# A minibinder on the tryptophan face of inosine-5'-monophosphate dehydrogenase

A tryptophan, the only one in the target chain, sat on a strand of the binding site, with a phenylalanine nearby and several charged residues around the rim. The target was inosine-5'-monophosphate dehydrogenase from an unclassified Mesorhizobium, possibly a single domain of the enzyme. The binder was an 84-residue helical miniprotein.

Target sequence: MQVQEIMSRRTELVGPNTTIRDAARKMRADNLGALPVGENDRLVGMVTDRDIVMRGVAEERSAGNTTVREVMSEHVYWCFDDADITDAAKIMAKHQVRRLPVINHDKRLVGVIALADLGRTDEEAAKIALEGVSEATDDPRR

Starting binder: DDDDDDDDDDDDDDELDRAFRRAYRETMRLVMGRGFHGFEAWDKLSSIYKKFKSAKSRKKRLELISELKELLDILKAEDEEEEQ

All structures and effects on binding were computed, and none was tested by experiment. At each step, a script made substitutions in the current lead, meaning the best binder design up to that point.

## The aromatic strand and its surroundings

Step 1 combined p.Arg29Ile, p.Val31Ser and p.Phe39Met. Binder Arg29 had formed a salt bridge with target Asp87, Val31 had rested against target Trp78 and Phe80, and Phe39 had grazed target Leu43 and Trp78. The predicted effect on affinity was strongly detrimental. No reliable bound arrangement emerged. Losing both a charge pair and a nonpolar contact may have been responsible, but the substitutions were not separated.

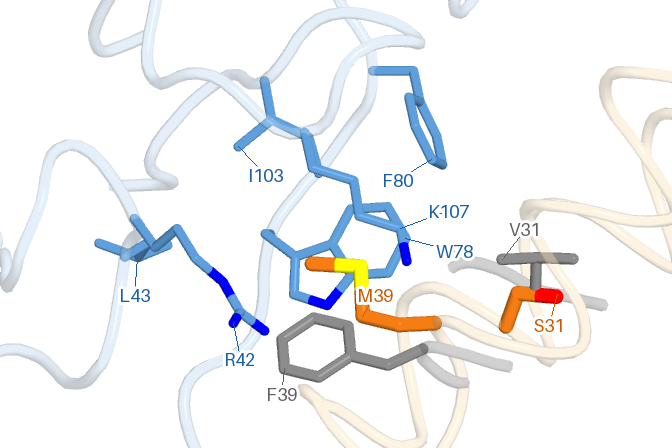
Binder p.Phe39Met and p.Val31Ser, with old side chains in gray, new ones in orange, and target Arg42, Leu43, Trp78, Phe80, Ile103 and Lys107 in blue. Here and below, any dashes link polar atoms that lie close in one sampled model; the discussion ignores those that don't recur across predictions.

Step 2 made p.Phe39Tyr alone, adding a hydroxyl to the ring that skimmed target Leu43 and Trp78. This tended to leave modelled binding alone, and it was not kept. The tyrosine brushed target Arg42 and Leu43, apparently no more engaged than the phenylalanine had been.

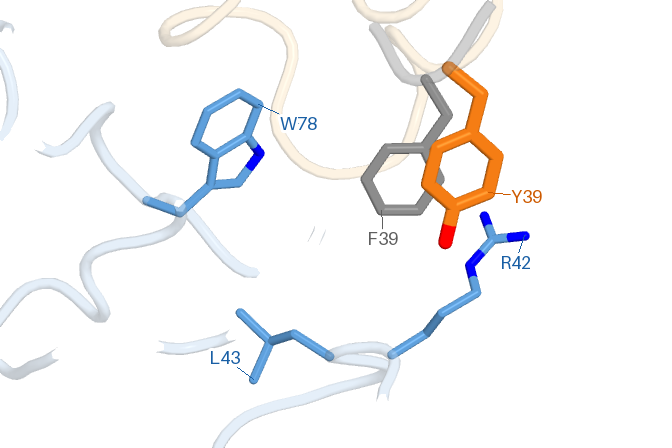
Binder p.Phe39Tyr beside target Arg42, Leu43 and Trp78.

Step 3 introduced p.Met32Lys, p.Asp43Tyr and p.Lys50His. Binder Met32 had nestled among target Trp78, Cys79, Phe80, Ala83 and Ile91, and Asp43 had paired with target Lys107. Binder Lys50 had lain against target His105, hydrogen-bonded to its backbone and formed a salt bridge with target Asp106. In this variant, predicted recognition of the target was far poorer than in the current lead. The binder could not be placed with confidence, plausibly because a charge was directed into a nonpolar patch while salt bridges were removed.

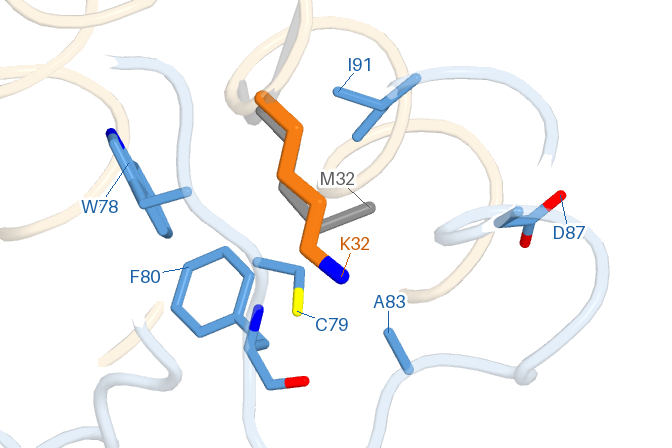
Binder p.Met32Lys, with the variant laid onto the earlier design's pose, among target Trp78, Cys79, Phe80, Ala83, Asp87 and Ile91.

Step 4 made p.Arg29Lys, p.Met32Ile and p.Phe36Met. The arginine had paired with target Asp87, the methionine had occupied the nonpolar patch, and the loop phenylalanine had covered target Leu43, Val44, Gly45, Glu74 and Val76. Computed affinity decreased sharply relative to the current lead. There was no dependable pose to inspect. Each substitution preserved charge or nonpolar character, suggesting that shape and reach mattered at one or more of these positions.

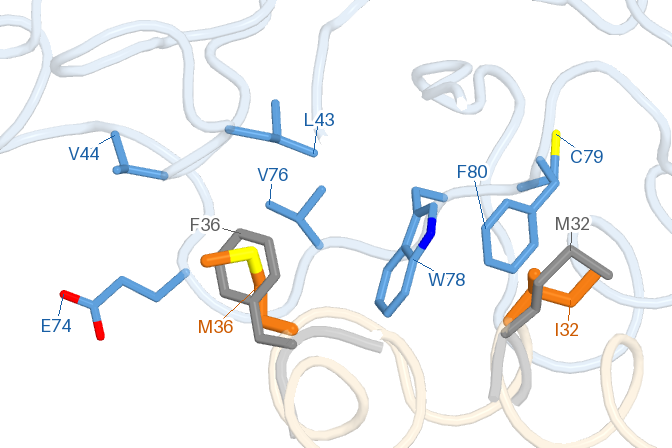
Binder p.Phe36Met and p.Met32Ile with target Leu43, Val44, Glu74, Val76, Trp78, Cys79 and Phe80.

Step 5 evaluated p.Phe39Leu, p.Ser46Leu and p.Lys50Arg, all in the second helix. Binder Phe39 had lightly touched target Leu43 and Trp78, Ser46 had hydrogen-bonded to target His105, and Lys50 had engaged target His105 and Asp106. This binder was predicted to bind much more weakly than the current lead. Its placement was uncertain. Leucine could not supply the serine's hydrogen bond, which was one possible contributor.

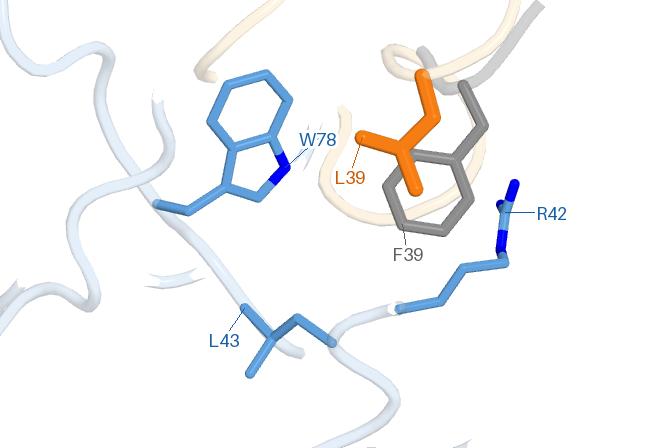
Binder p.Phe39Leu near target Arg42, Leu43 and Trp78.

Step 6 made p.Met32Phe alone, replacing the side chain that lay among target Trp78, Cys79, Phe80, Ala83 and Ile91. The variant was expected to bind the target far worse. No trustworthy complex was obtained. Hydrophobicity alone seemed insufficient here, and a rigid ring probably could not fit where the flexible methionine had.

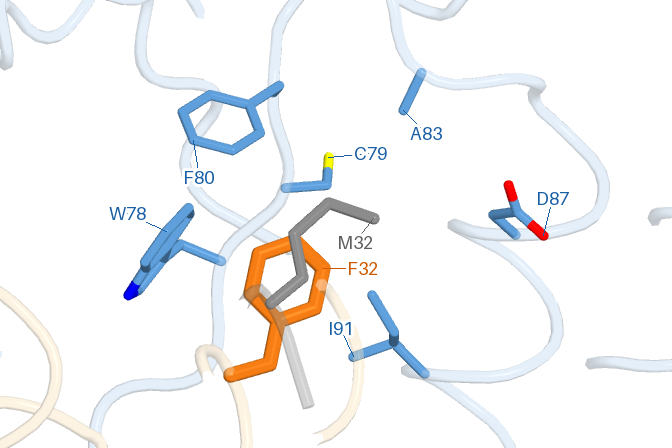
Binder p.Met32Phe with target Trp78, Cys79, Phe80, Ala83, Asp87 and Ile91.

Step 7 placed p.Arg34Val at the end of the first helix, where the arginine had only glanced off target Tyr77. The modelled effect on affinity was severely detrimental. The pose became unreliable, which the slight original contact did not explain. A β-branched valine may have disturbed the turn from helix into loop.

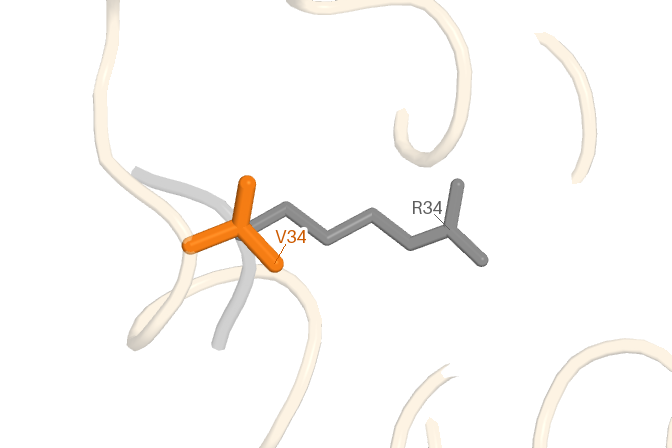
Binder p.Arg34Val, with no target residue close enough to be drawn.

Step 8 considered p.Phe39Arg, again replacing the ring at the fringe of target Leu43 and Trp78. This improved predicted binding, and the variant became the current lead. The arginine made only faint contact with target Val44 and Lys107, while binder Phe36 gained packing against target Trp78. The benefit may therefore have been indirect, through a small adjustment of the loop.

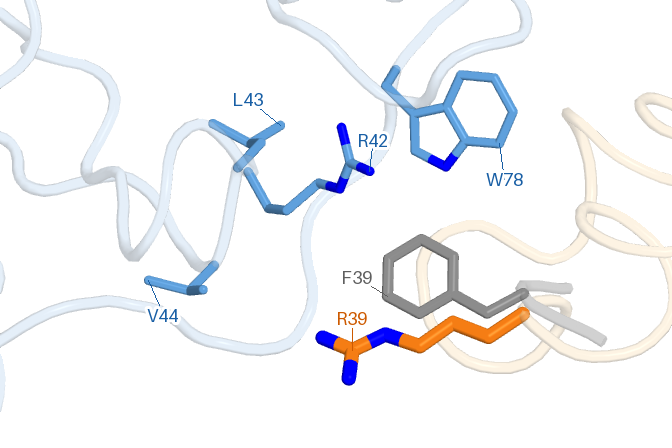
Binder p.Phe39Arg near target Arg42, Leu43, Val44 and Trp78.

## The binder loop and its flanking helices

Step 9 combined p.Met28Gln, p.Phe36Asn and p.Glu81Ala. Binder Met28 had leaned on target Phe80 and Ala83. Binder Phe36 had spread over target Leu43 to Gly45, Glu74, Val76 and Trp78, with a main-chain hydrogen bond to Val76, while binder Glu81 had no lasting contact. Predicted recognition was improved over the current lead, and all three substitutions were carried forward.

Binder Gln28 kept the old packing and added a hydrogen bond to target Asp82. Binder Asn36 retained the main-chain bond, touched target His75 and Val76, and hydrogen-bonded to the backbone of target Glu74 and Val76. New hydrogen bonds also joined binder Arg25 to target Thr86 and the backbone of binder Arg34 to target His75. The amides probably suited the exposed polar groups of this surface, although neither could be credited alone.

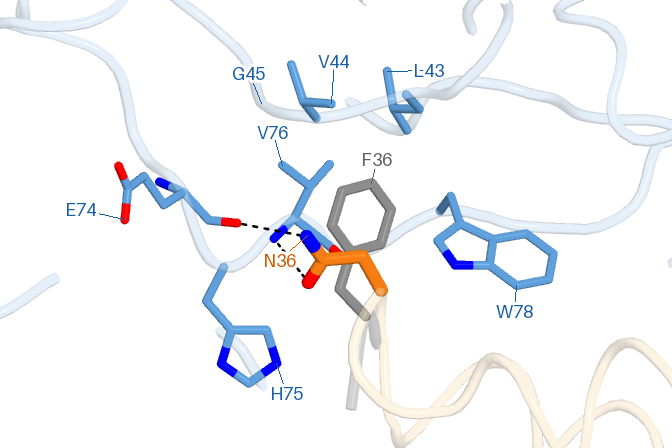
Binder p.Phe36Asn with target Leu43, Val44, Gly45, Glu74, His75, Val76 and Trp78.

Step 10 introduced p.Asp7Glu, p.Trp42Gln and p.Leu68Ile. Of the old binder residues, only Trp42 had steadily touched the target, at Trp78, Phe80, Ile103 and Lys107. Computed affinity increased, and this variant became the current lead. Binder Gln42 rested against target Trp78 alone, and a close approach between the positive charges of binder Arg39 and target Lys107 disappeared. Relief of that repulsion may have outweighed the lost packing, though the two substitutions away from the interface could also have contributed.

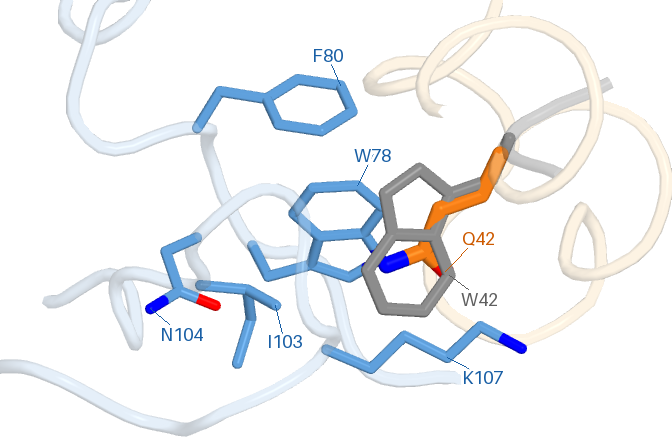
Binder p.Trp42Gln with target Trp78, Phe80, Ile103, Asn104 and Lys107.

Step 11 evaluated p.Asp11Glu, p.Gly33Ala and p.His37Glu. Binder Asp11 had no persistent partner, Gly33 had brushed target Tyr77, Ile91 and His95, and His37 had lain against target His75. This binder was predicted to bind about as strongly as the current lead, which was retained. The new Glu37 hydrogen-bonded to target His75 and binder Gln42 reached target Phe80, but the backbone bond from binder Arg34 to target His75 was lost. The gains and the loss may have cancelled.

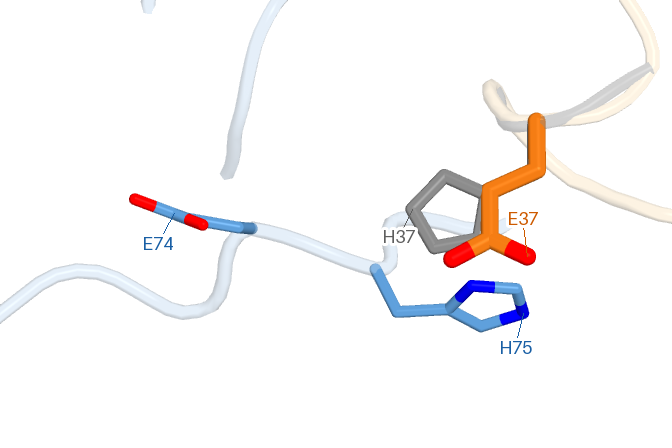
Binder p.His37Glu beside target Glu74 and His75.

Step 12 made p.Val31Ile, p.Met32Ser and p.Asn36Phe. The valine had contacted target Trp78 and Phe80, the methionine had filled the adjacent patch, and the asparagine had bonded to the backbone of target Val44, Glu74 and Val76. The variant probably bound far worse, according to the prediction. Binder Ile31 lost target Phe80, Ser32 scarcely reached the patch, and Phe36 exchanged hydrogen bonds for packing. Binder Arg34 and His37 also let go of target His75. An underfilled patch and a loosened loop were both plausible causes.

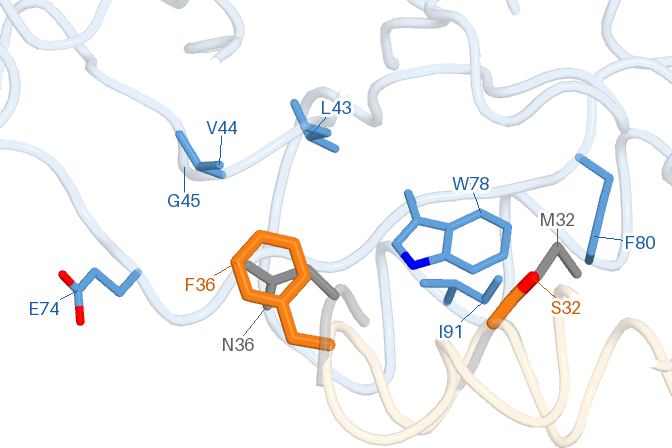
Binder p.Asn36Phe and p.Met32Ser with target Leu43, Val44, Gly45, Glu74, Trp78, Phe80 and Ile91.

Step 13 combined p.Arg21Glu, p.His37Glu and p.Arg61Lys. Neither arginine had a stable contact with the target, and the histidine had rested on target His75. Essentially no effect on affinity was expected, so the current lead stayed. Binder Glu37 again hydrogen-bonded to target His75. Binder Arg25 gained a bond to the backbone of target Asp82 but gave up packing on Asp84, its bond to Thr86 and its salt bridge with Asp87. This looked like another even trade.

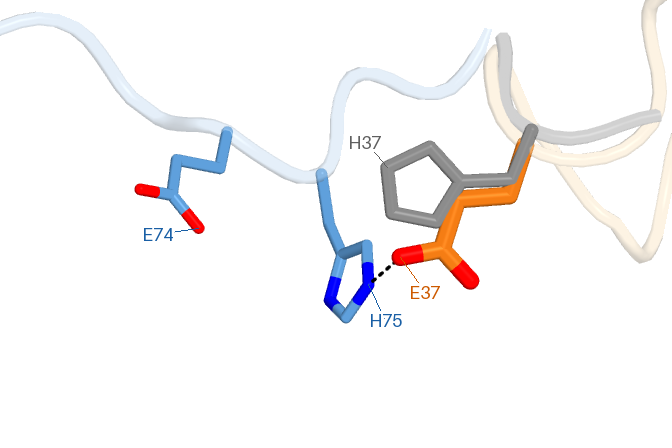
Binder p.His37Glu shown with target Glu74 and His75.

## The second helix, the outer positions and the central patch

Step 14 considered p.Asp43Ser, p.Leu45Asn and p.Tyr49His. The aspartate had formed a salt bridge with target Lys107, the leucine had covered target Phe80, and the tyrosine had leaned on target His105. Together the substitutions worsened modelled binding. Binder Ser43 hydrogen-bonded to target Lys107, and binder His49 to target Asp82. Binder Asn45 only grazed target Phe80 and His105, although binder Gln42 now reached that phenylalanine. The new contacts apparently did not repay the lost charge pair and packing.

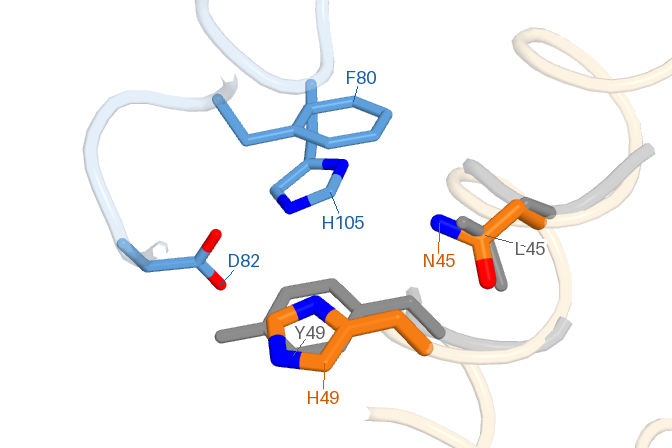
Binder p.Tyr49His and p.Leu45Asn with target Phe80, Asp82 and His105.

Step 15 made p.Ser54Lys at a second-helix position with no regular target contact. Predicted recognition was about equal to that of the current lead, and the substitution was dropped. The lysine found no partner either, which likely explained the result.

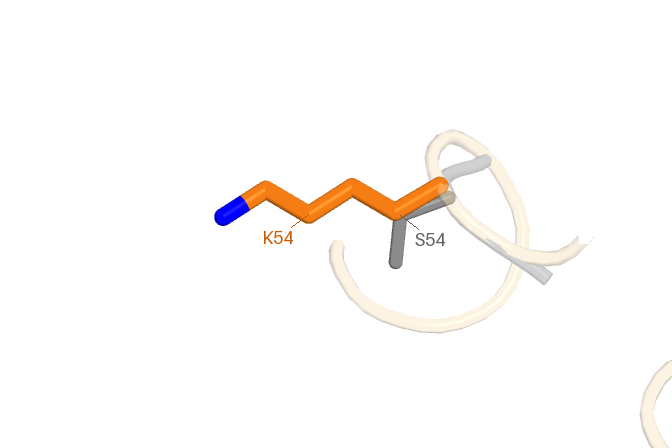
Binder p.Ser54Lys, with no target residue near enough to be drawn.

Step 16 made p.Asp8Glu in the binder's acidic amino-terminal stretch, where the aspartate had no sustained contact with the target. Computed affinity roughly matched that of the current lead, which stood. The glutamate kept the same charge and likewise stayed unengaged.

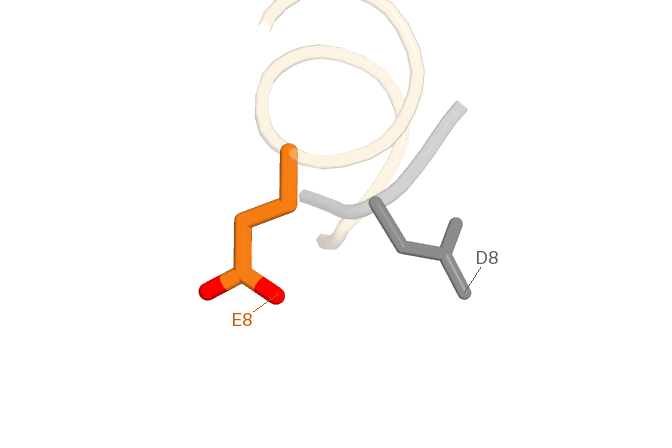
Binder p.Asp8Glu, with no target residue within drawing distance.

Step 17 evaluated p.Met32His, p.Leu45Pro and p.Ser46Pro. The old residues had met the target's nonpolar patch, Phe80 and His105, respectively. This binder was predicted to bind far more weakly than the current lead. No credible pose was found. Adjacent prolines probably disrupted the second helix, and a polar ring may have fitted the methionine's site poorly.

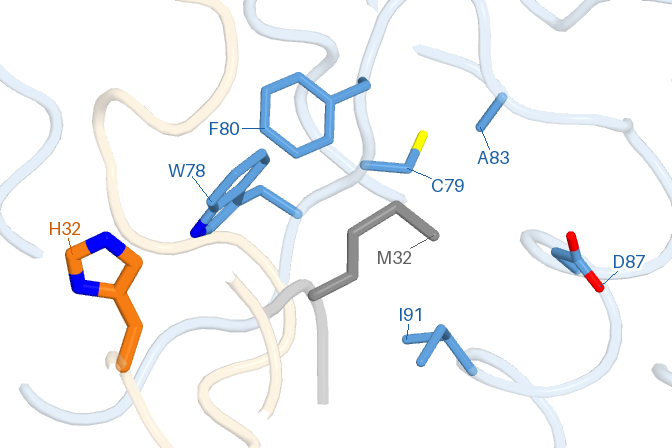
Binder p.Met32His, with the variant laid onto the earlier design's pose, among target Trp78, Cys79, Phe80, Ala83, Asp87 and Ile91.

Step 18 introduced p.Gln28Tyr, p.Arg39Ser and p.Gln42Trp. Binder Gln28 had touched target Phe80 and Ala83 and bonded to Asp82. Binder Arg39 had bonded to the backbone of target Leu43, despite the nearby positive charge of target Arg42, and binder Gln42 had rested on target Trp78. The variant was expected to bind much worse.

The tyrosine lost target Ala83, and the serine merely brushed target Lys107. The tryptophan packed broadly across target Trp78, Phe80, Ile103, His105 and Lys107, yet binder Tyr24 lost its hold on target His105 and its packing against Asp82. The larger rings may have shifted the helices, but their effect could not be separated from removal of the arginine.

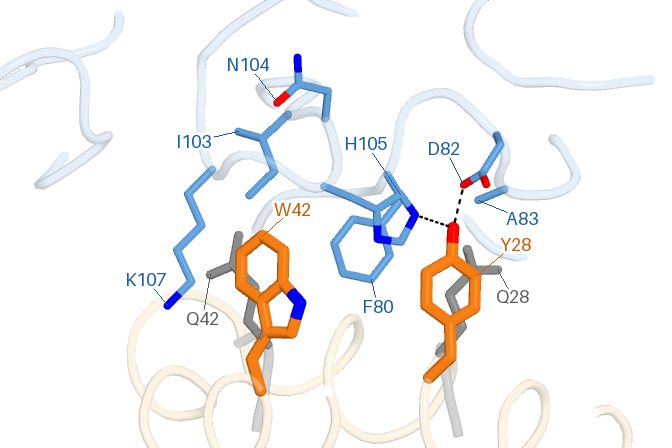
Binder p.Gln42Trp and p.Gln28Tyr with target Phe80, Asp82, Ala83, Ile103, Asn104, His105 and Lys107.

## The whole interface

The best design came from step 10 and was predicted to bind far better than the start, with a confidently modelled interface. It carried p.Asp7Glu, p.Met28Gln, p.Phe36Asn, p.Phe39Arg, p.Trp42Gln, p.Leu68Ile and p.Glu81Ala.

Final binder: DDDDDDEDDDDDDDELDRAFRRAYRETQRLVMGRGNHGREAQDKLSSIYKKFKSAKSRKKRLELISEIKELLDILKAEDEAEEQ

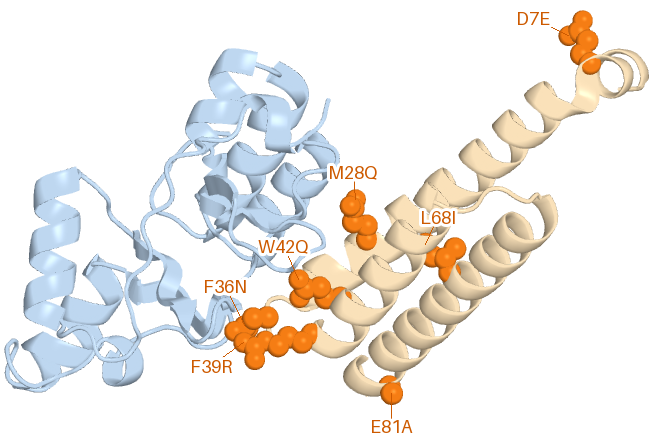
The whole final complex, with the target in pale blue, the binder in pale orange and side chains that differ from the start as orange spheres.

The predictions favored a compact nonpolar center, with binder Met32 in the target patch formed by Trp78, Cys79, Phe80, Ala83 and Ile91, supported by binder Val31 and Leu45. Every variant lacking that methionine fared far worse, although only phenylalanine was tried alone.

Around the center, they favored polar side chains. Binder Gln28 reached target Asp82, binder Asn36 and Arg39 bonded to the target backbone, and binder Gln42 replaced a bulkier ring. Of these, only the arginine was shown to help on its own. On the rim, the best design kept binder Arg25 and Arg29 opposite target Asp84 and Asp87, and binder Tyr24, Ser46 and Tyr49 around target His105. Binder Asp43 and Lys50 paired with target Lys107 and Asp106.

The predictions disfavored valine at binder position 34, along with combinations that put prolines in the second helix, stripped its salt bridges and packing, or returned large rings to positions 36 and 42. Overall, they favored a close fit at the center and well-matched polar partners around it over added aromatic bulk.